# Substitutions in a minibinder against the bacterial arsenical resistance operon repressor

Target sequence: MKTNDAVDIFAALAQDTRLDVFRLLVKAHDPDPSKGGLPAGEIASRMGVAPATLSFHLKELARAGLLVSRKDGRSIIYRVQFEKVAAIANFLLEDCCEGRCGVCVSTSTPQAEAQAQTQTA

Starting binder: DKKKKQRKKIKKILEFLRKDLRPFLKGNKGSSESTQKRAFKKIREALSKHFPGDNEAVKIFFKIFMFIFFIFKKQ

Modelled complex:
Amino acid sequence: MKTNDAVDIFAALAQDTRLDVFRLLVKAHDPDPSKGGLPAGEIASRMGVAPATLSFHLKELARAGLLVSRKDGRSIIYRVQFEKVAAIANFLLEDCCEGRCGVCVSTSTPQAEAQAQTQTA
Amino acid sequence: DKKKKQRKKIKKILEFLRKDLRPFLKGNKGSSESTQKRAFKKIREALSKHFPGDNEAVKIFFKIFMFIFFIFKKQ
């Protein structure tokens, strides 16, 4: 994951309604792509916002790659793209050098680096 | 304009977290509560430094980091 992609995700979540929508959809998530998520109408009802306002926020979240949608009859179901969430978490914790570079915080101390590579506490 | 300024601040905070807080975040899944509290305190301090006088920005980004951290721990 590139830094600009991570910045896009954080910018998309940096609004109270969008963050609350995302948290709601995480709770409704199911690993089966045909399950989980919520219809846009139910999301709007639970958030207490007008449908047009919610549509704008859902588009912002989807543009950052945080949501995907599917049609279920006449409803559009939004669900979290958990691969993107996992990628942001890994971006924050991933060794940027992967054992090749000395500028990462884990490589600033040779003894600590050696132990971190073999056994991470 | 406003979006560009916010994105630059986000980038700086992400670089800080990856560089300075990685050791505190990488522990085992069940790292001690005191270690986690120290890490969260450092995150909040960094947010306050990068968003001086903007309590709403500090609050929302802290919530985002806590939420991502919580999801990652479930992995």

Every structure and binding effect described here was predicted by computation, not measured.

## Trial 1: histidine in place of Phe72

Where the binder carried histidine in place of Phe72, its predicted affinity climbed. Both rings packed from the binder's third helix against target Ala89, so the contacts did not explain the gain, though a smaller, more polar ring evidently fitted. This variant became the parent sequence.

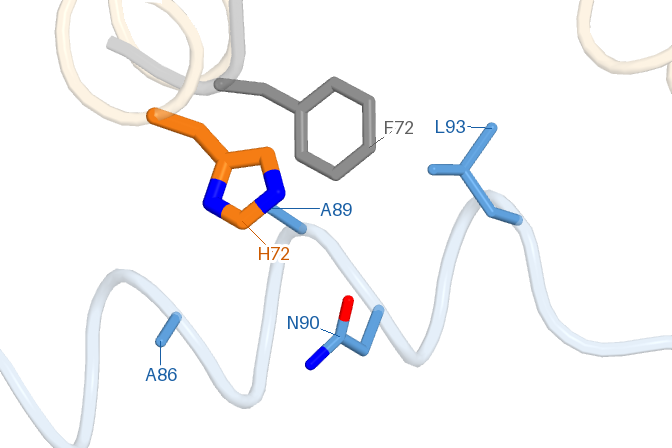
Histidine in place of Phe72 near target Ala89 and Leu93, with the old side chain gray, the new one orange and target residues blue. Only one of the repeated predictions is pictured each time, with dashes for its possible hydrogen bonds; the description keeps to bonds found in a majority of the models.

## Trial 2: arginine in place of Leu14, glutamine in place of Arg18

The Arg14/Gln18 form was predicted to grip the target far less tightly. In the binder's first helix, Leu14 had packed against target Ala6, Val7 and Phe10, while Arg18 hydrogen-bonded to the backbone of target Phe91. No reliable pose emerged, perhaps partly because charge is costly on a nonpolar patch.

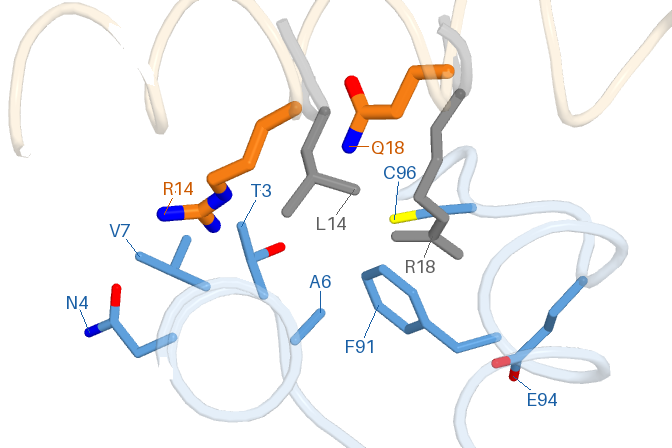
Arg14 and Gln18, overlaid on the earlier pose, near target Ala6, Val7 and Phe91.

## Trial 3: threonine in place of Ile68, valine in place of Ile71

Thr68 and Val71 together gave a much looser predicted binder than the parent sequence. Ile68 had lain against target Phe10, Ile88 and Ala89, whereas threonine reached only Val85. Ile71 had met target Val26, Phe82 and Val85, and valine kept only Phe82. The shorter side chains probably underfilled this hydrophobic surface.

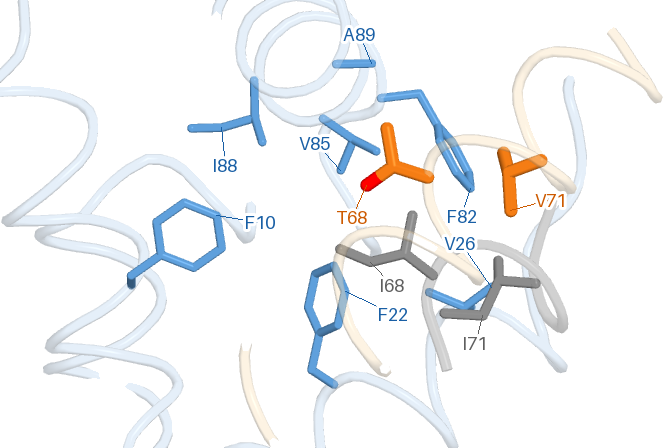
Thr68 and Val71 near target Phe10, Phe82, Val85 and Ile88.

## Trial 4: tyrosine in place of both Leu14 and Leu17

With both tyrosines present, computed affinity fell sharply, and the binder could not be placed with confidence. Leu17 had only grazed target Leu92, but Leu14 had sat against target Ala6, Val7 and Phe10, where a bulky ring may not have fitted.

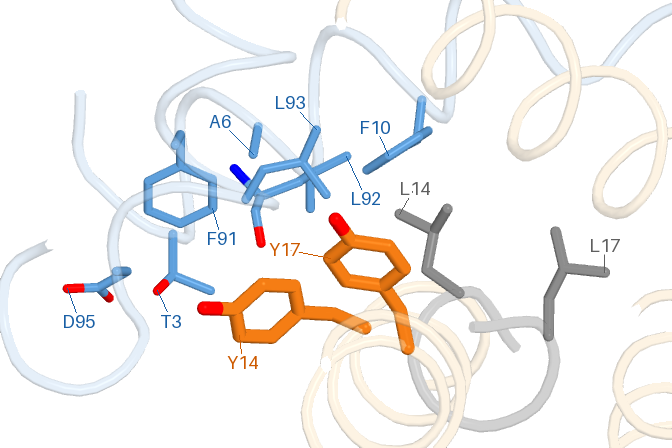
Tyr14 and Tyr17 near target Ala6, Phe10 and Leu92.

## Trial 5: threonine in place of Ile64, histidine in place of Ile71

The Thr64/His71 form was expected to hold the target much more weakly. Thr64 kept target Phe10 and Leu13 but lost Ala14, and His71 kept target Val26 but lost Phe82 and Val85. Both substitutions brought polar groups to nonpolar sites, a plausible cause.

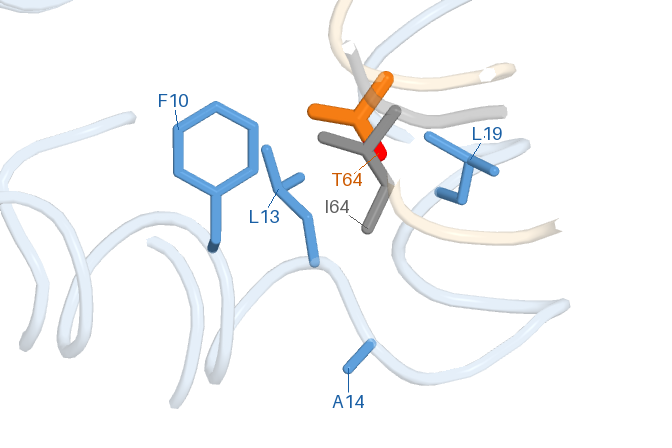
Threonine in place of Ile64 near target Phe10, Leu13 and Ala14.

## Trial 6: valine in place of Leu14, leucine in place of Ile64

Combining Val14 with Leu64 produced a far looser binder in the model. Val14 gave up target Ala6 and Val7 for Phe91, and Leu64 traded target Ala14 for Leu19. The binder shifted, gaining a salt bridge from its Lys59 to target Asp16 but losing packing on target Ile88, Leu92 and Leu93. Shape apparently mattered as well as hydrophobicity.

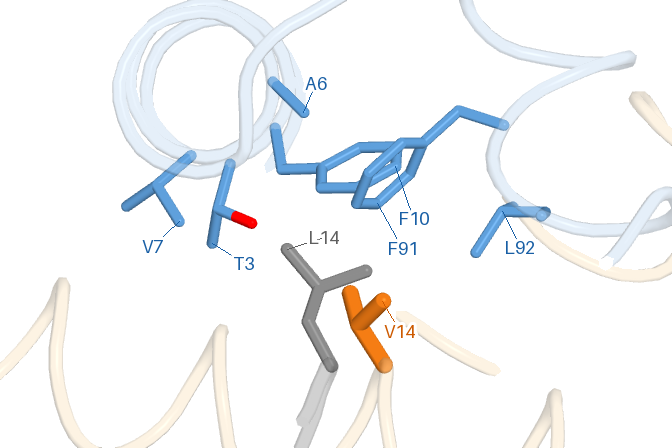
Valine in place of Leu14 near target Val7, Phe10 and Phe91.

## Trial 7: tryptophan in place of Arg18, methionine in place of His72

Where Trp18 and Met72 were introduced, predicted affinity dropped steeply. Tryptophan lay against target Glu94 and Asp95, without arginine's hydrogen bond to the Phe91 backbone. Met72 added target Leu93 to its Ala89 contact, but binder Phe69 lost Leu93. The missing hydrogen bond may have contributed.

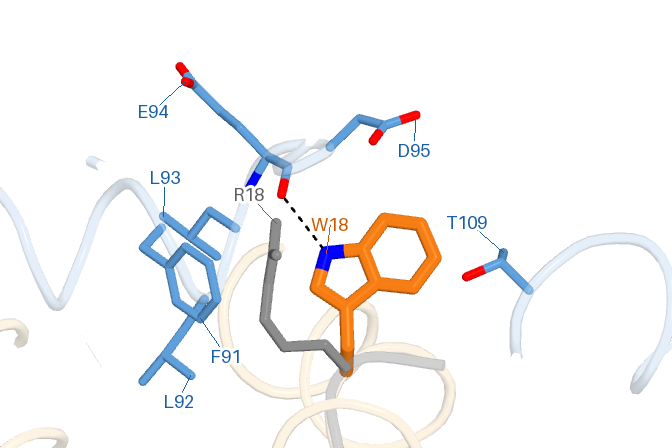
Tryptophan in place of Arg18 near target Phe91, Glu94 and Asp95, with the old binder overlaid on the new pose.

## Trial 8: lysine in place of Ile71

The Lys71 form gripped the target less tightly in the prediction. Isoleucine had packed against target Val26, Phe82 and Val85, while lysine merely brushed Phe82. This lone substitution suggested that the site favored a full-sized hydrophobic side chain, consistent with the earlier valine and histidine variants.

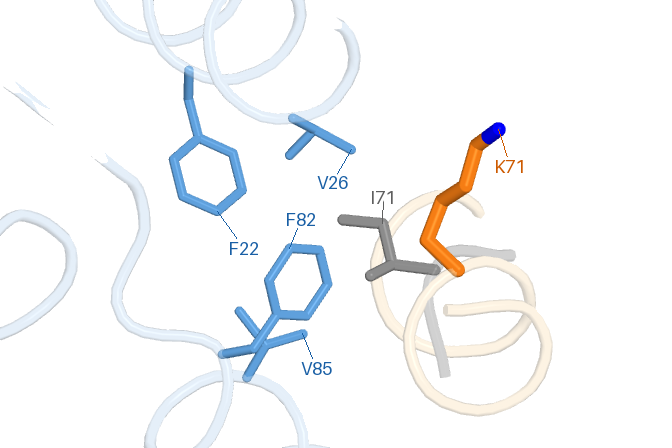
Lysine in place of Ile71 near target Val26, Phe82 and Val85.

## Trial 9: leucine in place of Phe61

Leu61 alone made a much looser predicted binder than the parent sequence. The binder's phenylalanine had packed against target Phe10, which leucine scarcely reached. New contacts from binder Ile60 and Ile64 to target Leu19 did not compensate, so the ring's reach or flat face was probably important.

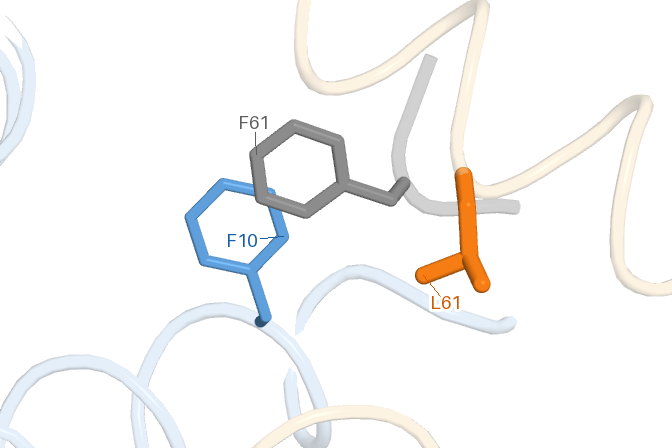
Leucine in place of Phe61 beside target Phe10.

## Trial 10: leucine in place of Phe61, aspartate in place of Ile68

With Leu61 and Asp68, expected affinity fell heavily, and no dependable pose was found. A carboxylate would be poorly solvated among target Phe10, Ile88 and Ala89, the former partners of Ile68. However, Leu61 was already very damaging alone, leaving aspartate's share unknown.

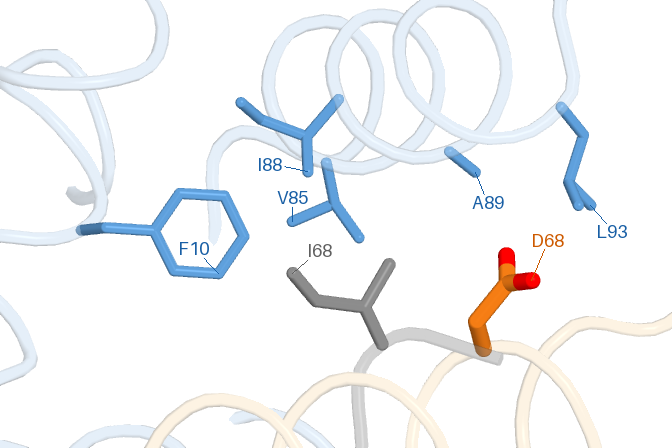
Aspartate in place of Ile68 near target Phe10, Ile88 and Ala89.

## Trial 11: aspartate in place of Glu15, methionine in place of Leu17

The Asp15/Met17 form was predicted to grip the target about as tightly as the parent sequence, which was retained. Either acid only skimmed target Thr3, and methionine lost leucine's faint contact with target Leu92. Both positions were peripheral, which probably explained the tolerance.

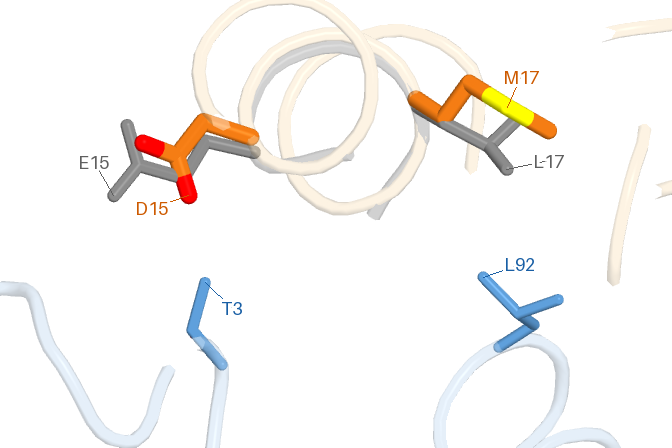
Asp15 and Met17 near target Thr3 and Leu92.

## Trial 12: leucine in place of Ile10, alanine in place of Leu14

Pairing Leu10 with Ala14 yielded a far looser computed binder, with no trustworthy pose. Binder Ile10 and Leu14 had together covered target Ala6, Val7, Phe10 and Ala11. Moving one side chain's branch and truncating the other likely spoiled that fit.

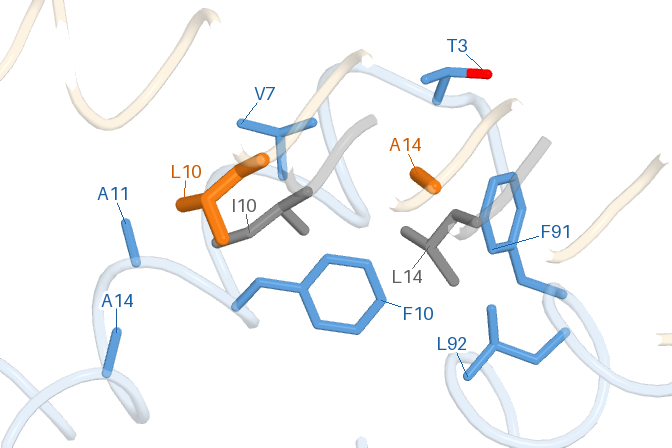
Binder Leu10 and Ala14 near target Val7, Phe10 and Ala11.

## Trial 13: serine in place of Leu17, threonine in place of Arg22

Where Ser17 and Thr22 were introduced, modelled affinity slipped. Arg22 had lain along target Leu93, Glu94 and Asp95, hydrogen-bonding to the Glu94 backbone. Threonine kept Leu93 and bonded to the Leu92 backbone instead, while Ser17 made no lasting contact. Losing a long, positive side chain beside this acidic loop may have been the cost.

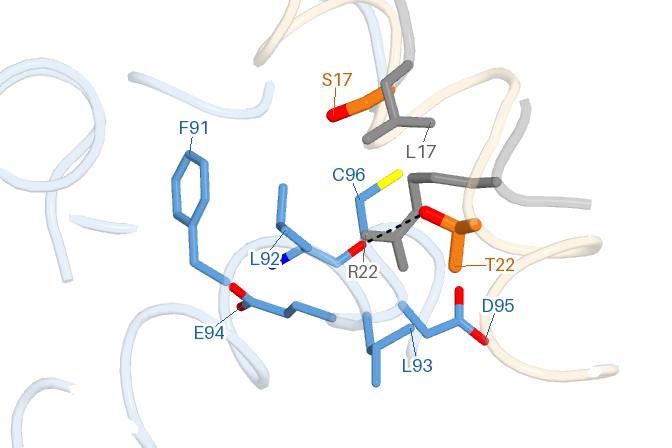
Ser17 and Thr22 near target Leu92, Leu93, Glu94 and Asp95.

## Trial 14: valine in place of Ile10, tyrosine in place of Ile68

The Val10/Tyr68 form had a far weaker predicted grip, and its placement was uncertain. Both isoleucines had packed against target Phe10 and nearby nonpolar residues. Valine may have left a gap, or tyrosine may have crowded target Ile88 and Ala89.

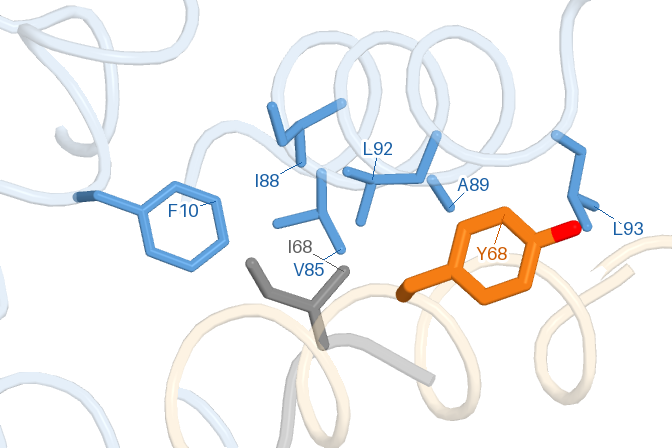
Tyrosine in place of Ile68, overlaid on the earlier pose, near target Phe10, Ile88 and Ala89.

## Trial 15: arginine in place of Gln6, methionine in place of Phe69

Arg6 and Met69 together gave a tighter predicted binder and became part of the parent sequence. Gln6 had hardly touched target Ala14, whereas arginine hydrogen-bonded to its backbone, despite approaching the target's own positive Arg18. Phe69 had packed on target Leu93, and the flexible methionine reached Ala89 and Leu92 as well. Either substitution could have supplied the gain.

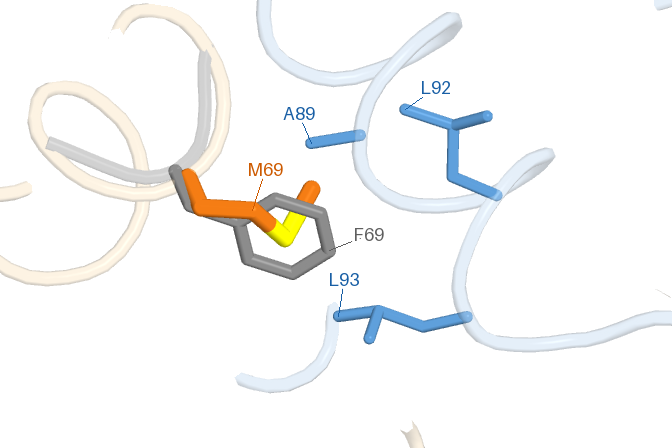
Methionine in place of Phe69 near target Ala89, Leu92 and Leu93, with the old binder overlaid on the new pose.

## Trial 16: aspartate in place of Ile60, glutamate in place of Met66

With Asp60 and Glu66, computed affinity rose, and both were carried forward. The contacts did not explain this. Asp60 gave up isoleucine's packing on target Ala14 and sat near the like charge of target Asp16, while neither residue at position 66 touched the target consistently.

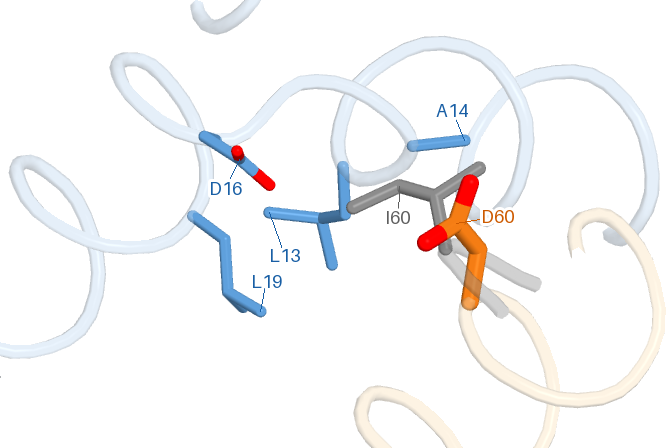
Aspartate in place of Ile60 near target Ala14 and Asp16.

## Trial 17: tyrosine in place of Arg18

The Tyr18 form was predicted to grip the target less tightly. In this parent sequence, binder Arg18 hydrogen-bonded to the backbone of target Phe91, packed against Phe91 and Leu92, and formed a salt bridge with Glu94. Tyrosine met only target Cys96. Arginine's length and charge seemed well suited here, in keeping with the glutamine and tryptophan variants.

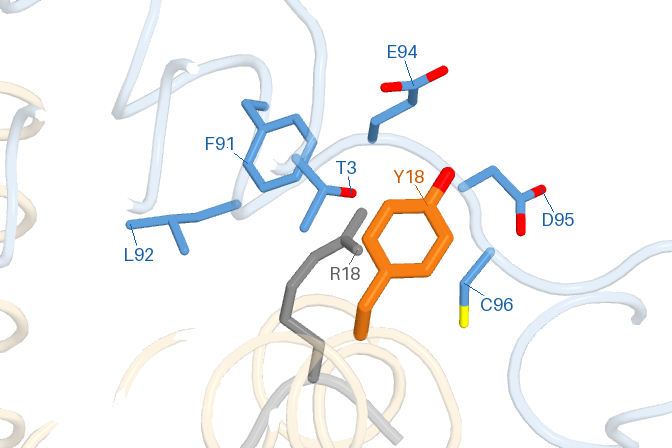
Tyrosine in place of Arg18 near target Phe91, Glu94 and Cys96.

## Trial 18: valine in place of Leu21, arginine in place of Phe70

Val21 with Arg70 gave a looser modelled binder, so the parent sequence stood. Neither position made steady contact with the target before or after, although binder Arg18 lost its packing on target Leu92. The effect was presumably indirect, perhaps acting through the binder's own fold.

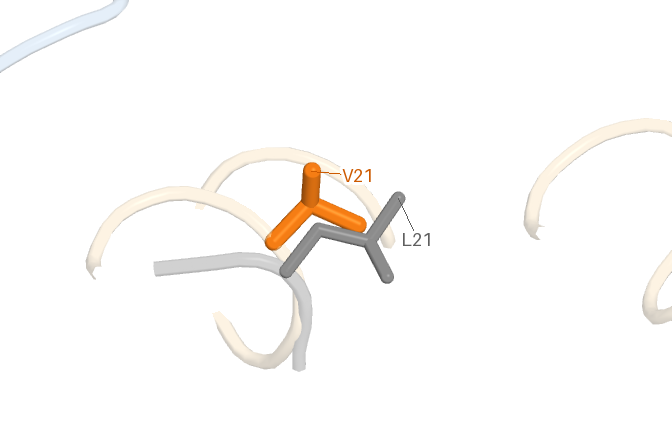
Valine in place of Leu21, with the old binder overlaid on the new pose and no target residue close enough to draw.

## The final design

The best design came from trial 16 and carried Arg6, Asp60, Glu66, Met69 and His72. It was predicted to bind far better than the starting binder, and its interface was modelled with confidence.

Final binder: DKKKKRRKKIKKILEFLRKDLRPFLKGNKGSSESTQKRAFKKIREALSKHFPGDNEAVKDFFKIFEFIMFIHKKQ

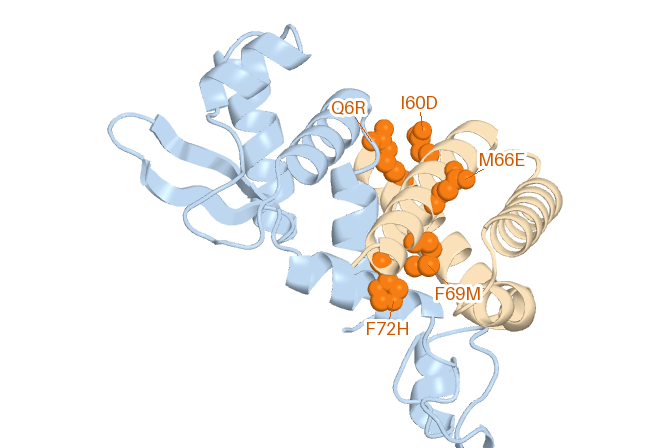
The final complex, with the target pale blue, the binder pale orange and side chains that differ from the start shown as orange spheres.

## What this target wants from a binder

The predictions favored closely fitted hydrophobic packing around target Phe10, supplied by binder Ile10, Leu14, Phe61, Ile64 and Ile68, with Ile71 covering target Val26, Phe82 and Val85. Lone substitutions supported the aromatic ring at 61 and the branched hydrocarbon at 71, while the other positions were tested only in pairs.

Beside the target's acidic Glu94 and Asp95, the predictions favored arginine at binder positions 18 and, less certainly, 22, where it could provide both backbone hydrogen bonds and salt bridges. Histidine was preferred to phenylalanine at 72, against target Ala89. Arg6 with Met69, and Asp60 with Glu66, were favored as pairs.

The changes to avoid, by these predictions, were shortening, enlarging, reshaping or adding polarity to the central hydrophobic side chains, and putting an aromatic ring at binder position 18.